# Shaping a minibinder for an archaeal TIGR04076 family protein

A threonine at the end of a helix was the landmark of this site, offering a binder both a side chain to lean against and a backbone to hydrogen-bond with. It belonged to the target, a TIGR04076 family protein from Archaea, and lay in a largely hydrophobic patch edged by an arginine and a histidine.

Target sequence: MTRCKITVIKKTLYPELAKEYCQNEISPCPCFSEGQEFVCGLSKPEKFCDWAWRDIHPMVAVLLTGGNFSRGMFEGWMKDDRTMIGCCTDGVRPVIFRIERIEN

Starting binder, 91 residues: GKAEKFRMAVQFLEEYAPDMTLPIEELKKLLEEAEAAEEAAGSDEIEEEDAEEINRRLRKIVRYIMENAGKFKVSPFMIMLFIEMIKGIMN

Backbone model:
């Protein structure tokens, strides 16, 4: 059965943006831990942040149906046809995800 | 099998681009046909001639989405992802 594995590979923070534009001190995203993994089909895995899910869900769908981010219109992007790198849309402290098609 | 992929595509488009009514309707027809064929055959495998007809209909959907991209209430990036999702089914 084809699934996706989603790995939190980096929690970021742009302190210069936080200092200039945010009202308060900002810490990295509290919703995820680096190294955290989720395995899913087309539905959001339990405990995955709803906001981040909507940002990466289309990439999950592409991989689950057999699409890729390395050939055709994505030529020159990902190194292999089973991987995509996504992020949530928090511009001050984005979380970076590795999304991989896997067979269970 | 192809039925599972059609089901995923319908579910995804209904959630994110419900105004793509013609693509969604055609994918639902393909889903019903794939479900019937898989039931009759007792497997997820489909005949090569049927696979080519399915791919022809999927290419028509892709062409329709590309030709009408500016009319849908989604970003150009989302259009690319929808197209790649559908192309994935052809493989």
């Amino acid at each position: 059965m084809t699934r996706c594995k989603i790995t939190v590979i980096k929690k970021t923070l742009y302190p210069e943006l936080a200092k200039e534009y945010c009202q308060n001190e900002i810490s990295p995203c509290p919703c995820f831990s680096e190294g955290q993994e989720f395995v899913c089909g087309l539905s959001k895995p339990e405990k995955f942040c709803d906001w981040a899910w909507r940002d990466i869900h289309p990439m999950v769908a592409v991989l689950l149906t057999g699409g890729n981010f390395s050939r055709g219109m994505f030529e020159g992007w990902m190194k292999d046809d089973r991987t995509m790198i996504g992020c949530c849309t928090d511009g001050v402290r984005p979380v970076i995800f590795r999304i991989e098609r896997i067979e269970n | 099998g192809k039925a599972e992929k059609f089901r995923m595509a319908v579910q995804f488009l209904e959630e994110y681009a419900p105004d793509m009514t013609l693509p969604i309707e055609e994918l639902k027809k393909l889903l019903e046909e794939a479900e019937a064929a898989e039931e009759a055959a007792g497997s997820d495998e489909i005949e090569e001639e049927d696979a080519e007809e399915i791919n022809r209909r999927l290419r028509k959907i892709v062409r329709y989405i590309m030709e009408n991209a500016g009319k849908f209430k989604v970003s150009p990036f989302m259009i690319m992802l929808f197209i790649e999702m559908i192309k994935g089914i052809m493989n």

All structures and binding effects described here came from computational prediction, not from laboratory experiments.

The binder met the site through helices 1 and 4, both of which reached that threonine, the target's Thr65. Helix 1 also lay against the target's Leu42, Arg54 and His57, while helix 4 crossed Pro58 and Val62 to the target loop bearing Met73 and Phe74. Each trial made one or more swaps in the running best.

## 1. G88Y

The binder's Gly88, in helix 4, only grazed the target's Thr65, Gly66 and Gly67. With tyrosine there, the design ranked lower than the start. It could not be placed on the target with confidence, perhaps because a ring found no room so near the target's backbone.

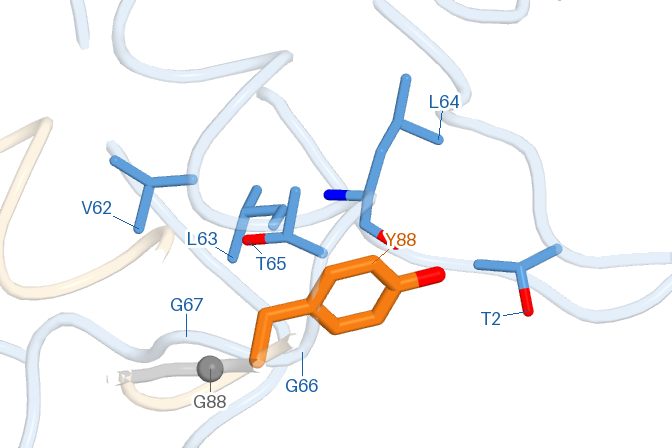
G88Y laid onto the earlier pose near the target's Thr65, Gly66 and Gly67, with the old residue gray, the new one orange and target residues blue. Throughout, dashed lines are the polar contacts of just the one model drawn; a bond that most other predictions lack is treated as absent in the text.

## 2. F6I + E25S

Neither Phe6 in binder helix 1 nor Glu25 in helix 2 had a lasting contact with the target. The pair came out far ahead in the prediction and became the running best. The new residues also stayed off the interface, but the binder's Met85 gained contact with the target's Ala61, and its Asn91 hydrogen-bonded to the target's Gly66 backbone. An indirect effect on the fold was plausible, though neither swap could be credited alone.

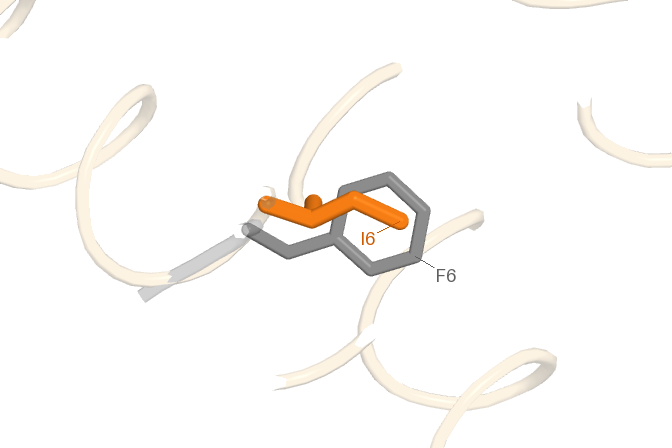
F6I, with no target residue near enough to be drawn.

## 3. E84Q + M85N

In binder helix 4, Glu84 lay against the target's Val62, Gly67, Asn68, Met73 and Phe74, hydrogen-bonding to Asn68's backbone and side chain. Its neighbour Met85 covered the target's Ala61, Val62 and Thr65, with a backbone hydrogen bond to Thr65. The variant scored far below the running best and had no reliable placement. Losing a charge, putting an amide on a hydrophobic surface, or both could have been responsible.

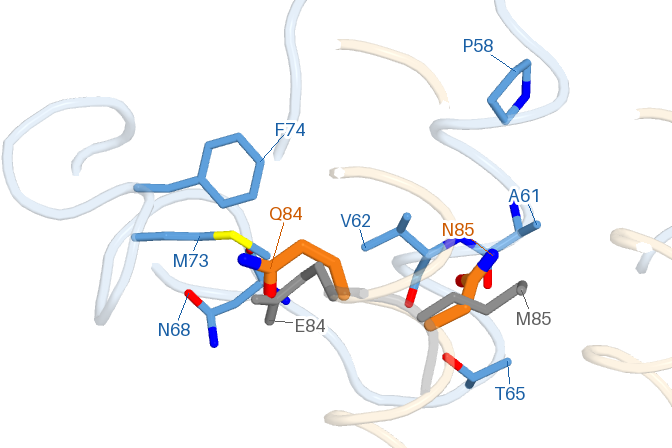
E84Q + M85N laid onto the earlier pose, near the target's Val62, Thr65, Asn68 and Phe74.

## 4. M8I + M78F

The binder's Met8, in helix 1, rested on the target's Leu42 and Leu64, and its Met78, in helix 4, on the target's Pro58. These swaps were predicted to impair binding. Ile8 added the target's Ala61 and Thr65, but Phe78 made no steady contact. Elsewhere, gains at the target's Phe74 came with losses, including the hydrogen bond from the binder's Lys5 to Thr65. Stiffer side chains may have shifted how the helices sat.

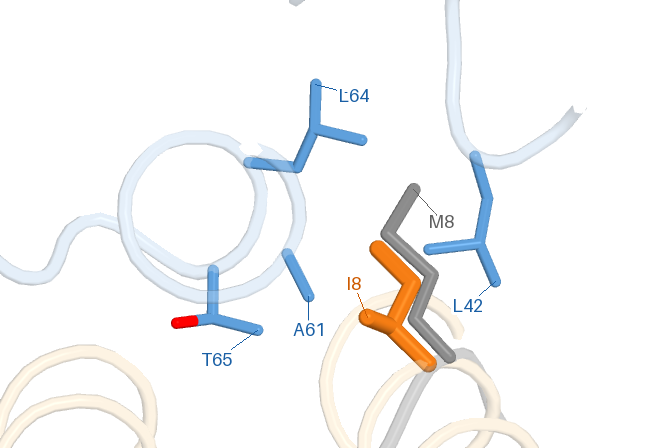
M8I among the target's Leu42, Ala61, Leu64 and Thr65.

## 5. F77Y + F82I

In binder helix 4, Phe77 leaned on the target's Met59, whereas Phe82 had no regular partner on the target. The variant ranked higher, and both swaps were carried forward. Tyr77 only brushed the target's Met59 and Met84, Ile82 stayed clear, and the binder's Phe12 lost touch with the target's His57. These contacts did not explain the gain.

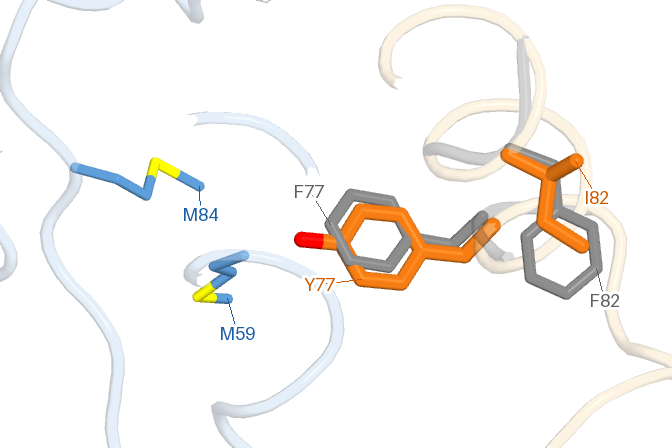
F77Y + F82I, with the target's Met59 and Met84.

## 6. Q11F + E84K

The binder's Gln11, in helix 1, touched the target's Leu42, while its Glu84 still hydrogen-bonded to the target's Asn68 backbone. This design was predicted to bind far worse than the running best, and no dependable complex emerged. Lysine reverses the charge and cannot accept a hydrogen bond through its side chain, a likely problem at this loop, although Phe11 may have contributed.

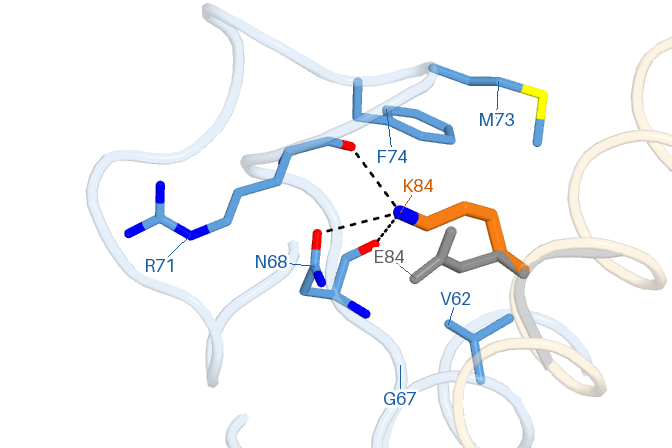
E84K near the target's Val62, Asn68, Arg71 and Phe74.

## 7. L81R + E84L

Leu81 of binder helix 4 nestled among the target's Pro58, Val62 and Phe69, one turn from the binder's Glu84 and its hydrogen bond to the target loop. The pair came out far behind in the prediction, with its position on the target uncertain. Either mismatch might have sufficed: a charge entered a hydrophobic spot, and a hydrocarbon replaced a hydrogen-bonding group.

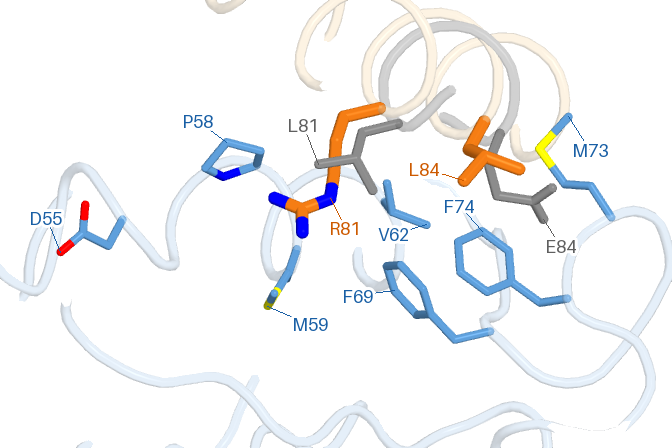
L81R + E84L, with the target's Pro58, Val62, Phe69 and Phe74.

## 8. K5N

Lys5, early in binder helix 1, lay along the target's Thr65 and hydrogen-bonded to its backbone. Asparagine scored below the running best. It still touched Thr65 but lost the hydrogen bond, probably because its shorter side chain could not reach.

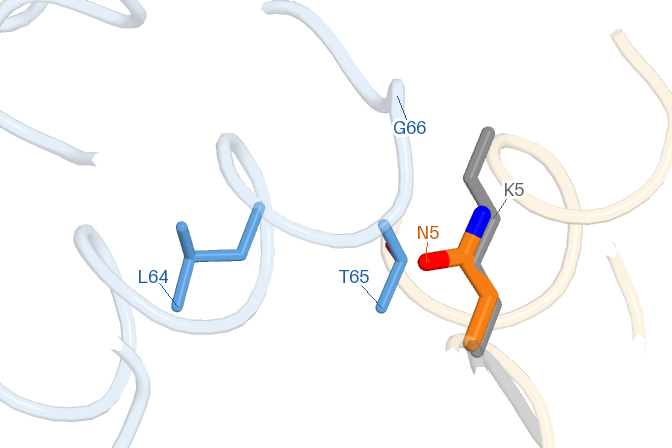
K5N beside the target's Leu64, Thr65 and Gly66.

## 9. Y77W + M85L

The binder's Tyr77 skimmed the target's Met59 and Met84, and its Met85 covered the target's Ala61, Val62 and Thr65. The variant ranked about level with the running best and was not adopted. Trp77 met the target's Phe74, while Leu85 reproduced methionine's contacts, including the backbone hydrogen bond. Position 85 therefore seemed to tolerate another hydrophobic side chain of similar size.

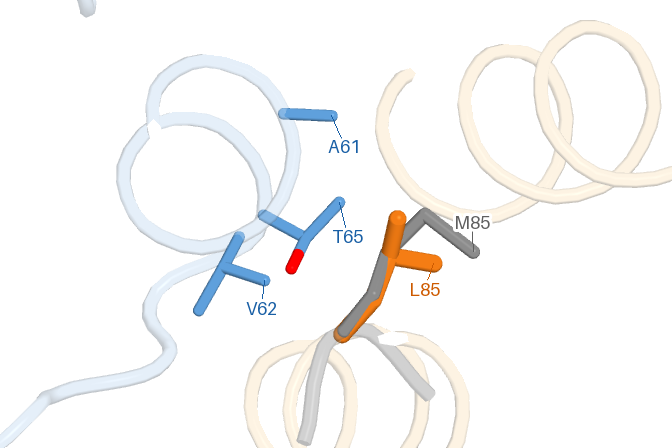
M85L with the target's Ala61, Val62 and Thr65.

## 10. K5L

The binder's Lys5 offered the target's Thr65 both a hydrocarbon stem and a hydrogen-bonding tip. Leucine was predicted to impair binding severely. It made only glancing contact with the target's Leu64 and Thr65, and the binder's Met8 and Glu84 let go of the target's Leu64 and Met73, respectively. Both replacements of Lys5 had lost the hydrogen bond; leucine also lost close packing, which may explain its larger penalty.

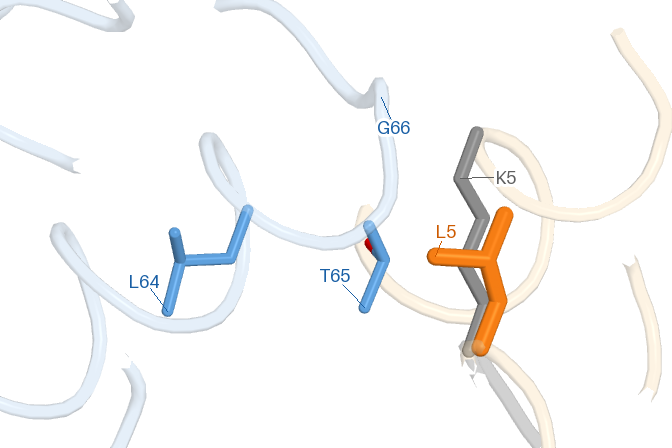
K5L beside the target's Leu64, Thr65 and Gly66.

## 11. E15R

Glu15 of binder helix 1 had formed a salt bridge with the target's Arg54 at the start, but now only grazed Arg54 and His57. Arginine ranked far lower. It kept just a faint contact with His57, and the binder's Glu84 lost the target's Met73. Repulsion from Arg54 was a likely cause, since charges interact even without close contact.

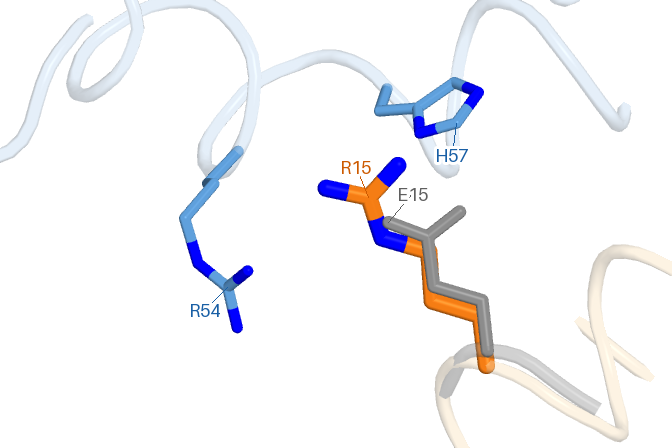
E15R near the target's Arg54 and His57.

## 12. M8F + Y16W

In binder helix 1, Met8 touched the target's Leu42 and Leu64, while Tyr16 lay against the target's Arg54 and His57 and hydrogen-bonded to the histidine. The design scored far below the running best. Phe8 kept the same partners and Trp16 even added the target's Pro58, but the hydrogen bond was gone. That loss, or the bulk of either ring, may have outweighed the extra contact.

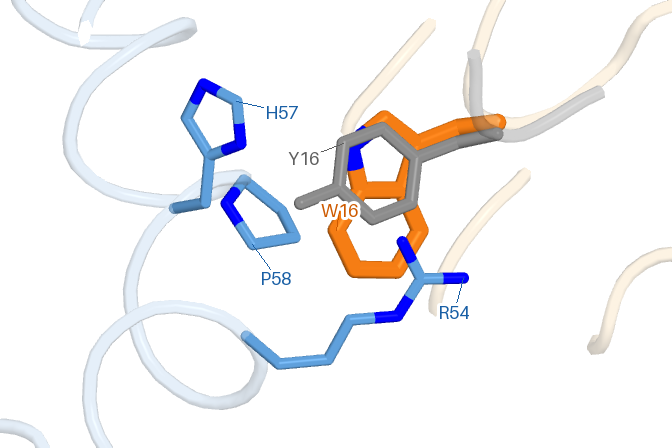
Y16W with the target's Arg54, His57 and Pro58.

## 13. Y77F + E84Q

The binder's Tyr77 lightly touched the target's Met59 and Met84, and its Glu84 sat between the target's Val62 and the loop carrying Asn68. The pair was predicted to bind far worse. Phe77 met the target's Phe74; Gln84 kept the hydrogen bond but no longer nestled against the target's Gly67 and Asn68. Since phenylalanine had occupied position 77 in an earlier running best, suspicion fell on the lost charge, although no trial isolated it.

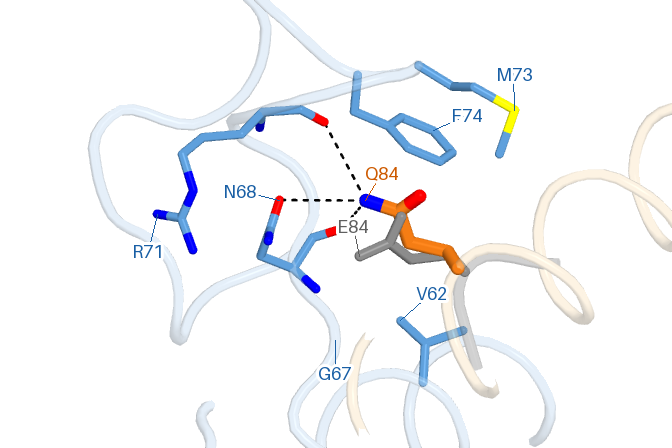
E84Q near the target's Gly67, Asn68, Arg71 and Phe74.

## 14. Y16L + M85Q

The binder's Tyr16 hydrogen-bonded to the target's His57, and its Met85 lay over the target's Ala61, Val62 and Thr65. These swaps came out far behind in the prediction, leaving no trustworthy pose to inspect. Leucine lacked tyrosine's ring and hydroxyl, and glutamine brought polarity to a hydrophobic patch, so either could have hurt.

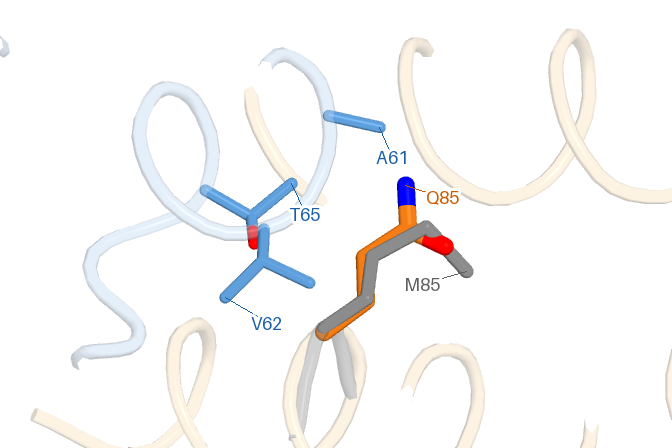
M85Q with the target's Ala61, Val62 and Thr65.

## 15. F12V

Phe12 of binder helix 1 pressed against the target's Pro58 and Ala61. Valine was predicted to improve binding and joined the running best. Val12 itself only brushed the target's Leu42 and Ala61, but the binder's Tyr16 and Tyr77 settled onto the target's Pro58 and Met59, respectively. The binder's Ile89 traded its backbone hydrogen bond with the target's Thr65 for a packing contact. Removing a bulky ring apparently let other side chains fit more closely.

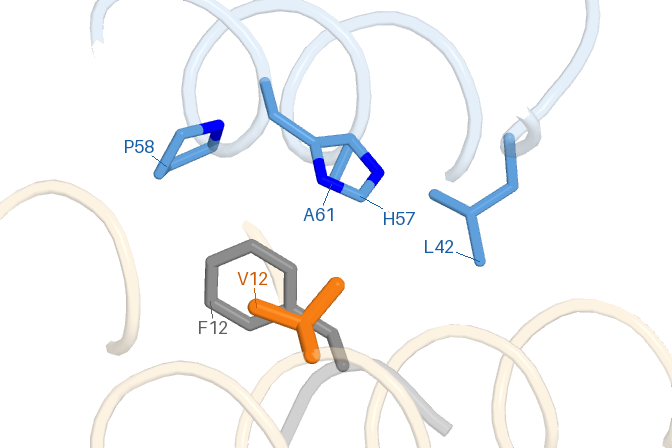
F12V among the target's Leu42, His57, Pro58 and Ala61.

## 16. E15P + Y16M

The binder's Glu15 now skimmed only the target's His57, while its Tyr16 spanned the target's Arg54, His57 and Pro58, hydrogen bond intact. The variant ranked far lower than the running best. Pro15 had no lasting contact and Met16 retained only Pro58, although the binder's Val12 engaged the target's Leu42 and Ala61 more fully. The lost charge, the lost hydrogen bond and proline's tendency to disrupt helices were all plausible causes.

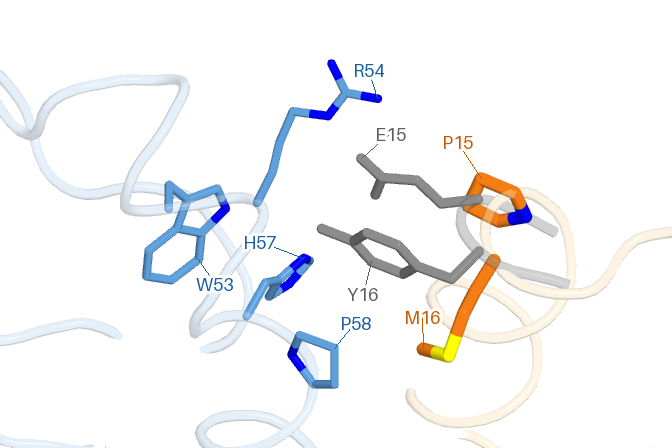
E15P + Y16M near the target's Trp53, Arg54, His57 and Pro58.

## 17. M8Y + G88V

The binder's Met8 by now reached the target's Leu42, Leu64 and Thr65, and its Gly88 grazed the target from Thr65 to Gly67. The pair scored far below the running best and could not be positioned reliably. Crowding was a reasonable guess, consistent with earlier variants at both positions, but the two effects could not be separated.

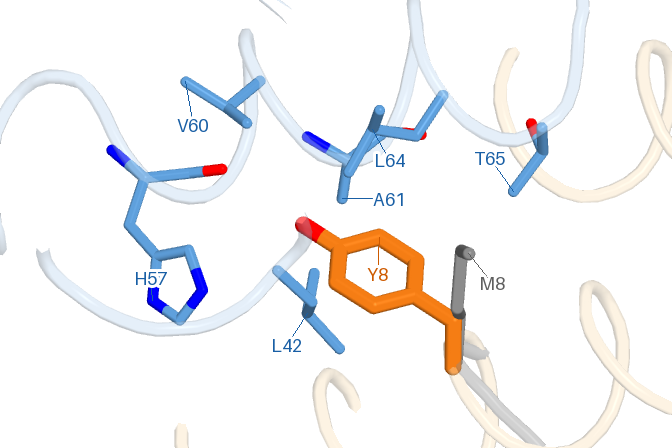
M8Y laid onto the earlier pose, near the target's Leu42, Ala61, Leu64 and Thr65.

## 18. E32R + K87E

Glu32 in binder helix 2 lay off the interface, and Lys87 in helix 4 just brushed the target's Met73. Reversing both charges left predicted binding about unchanged, so the running best stood. Neither new residue held a target contact, which probably explained the tolerance.

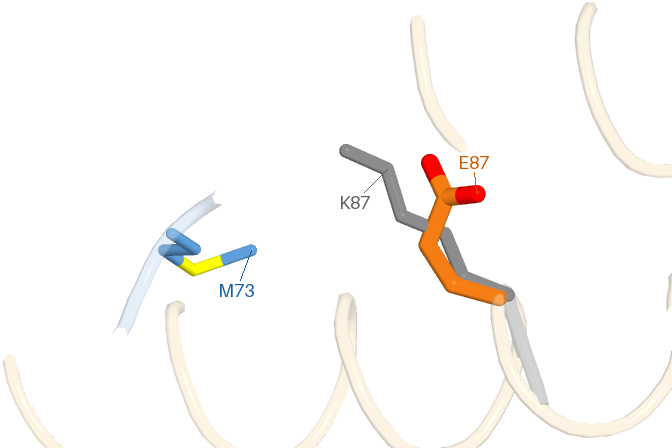
K87E near the target's Met73.

## The final design and its lessons

The overall best was the design from trial 15, carrying F6I + F12V + E25S + F77Y + F82I. It ranked far higher than the start, and its interface was predicted with confidence.

Final sequence: GKAEKIRMAVQVLEEYAPDMTLPISELKKLLEEAEAAEEAAGSDEIEEEDAEEINRRLRKIVRYIMENAGKFKVSPYMIMLIIEMIKGIMN

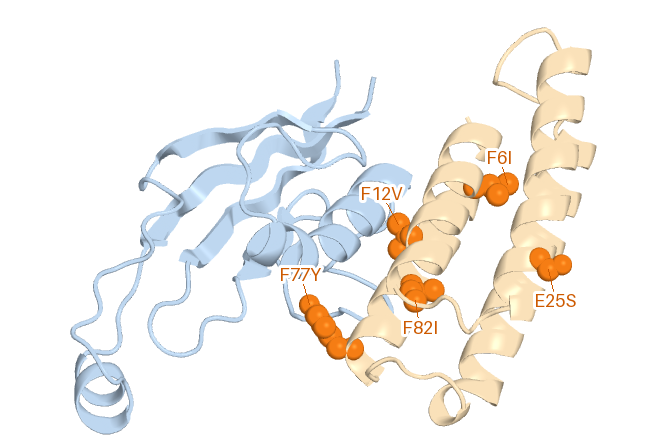
The final complex, with the target pale blue, the binder pale orange and side chains that differ from the start as orange spheres.

On binder helix 1, the predictions favored a long hydrogen-bond donor, Lys5, for the target's Thr65 backbone, and a flexible Met8 for the target's Leu42 and Leu64. They also preferred valine over phenylalanine at binder position 12, an acidic Glu15 near the target's Arg54, and Tyr16 to hydrogen-bond with the target's His57.

On binder helix 4, where the evidence came mostly from paired swaps, they favored hydrophobic side chains over the target's helix: Met78, Leu81, and methionine or leucine at 85. Facing the target's loop, they favored glutamate at binder position 84 and glycine at 88.

The binder changes to avoid, by these predictions, were a positive charge at 15, polar residues at 81 or 85, rings at 8, bulk at 88, and the replacement of Lys5, Tyr16 or Glu84. The predicted gains came from keeping those anchors while trimming one interface ring and changing residues at the rim or away from the target.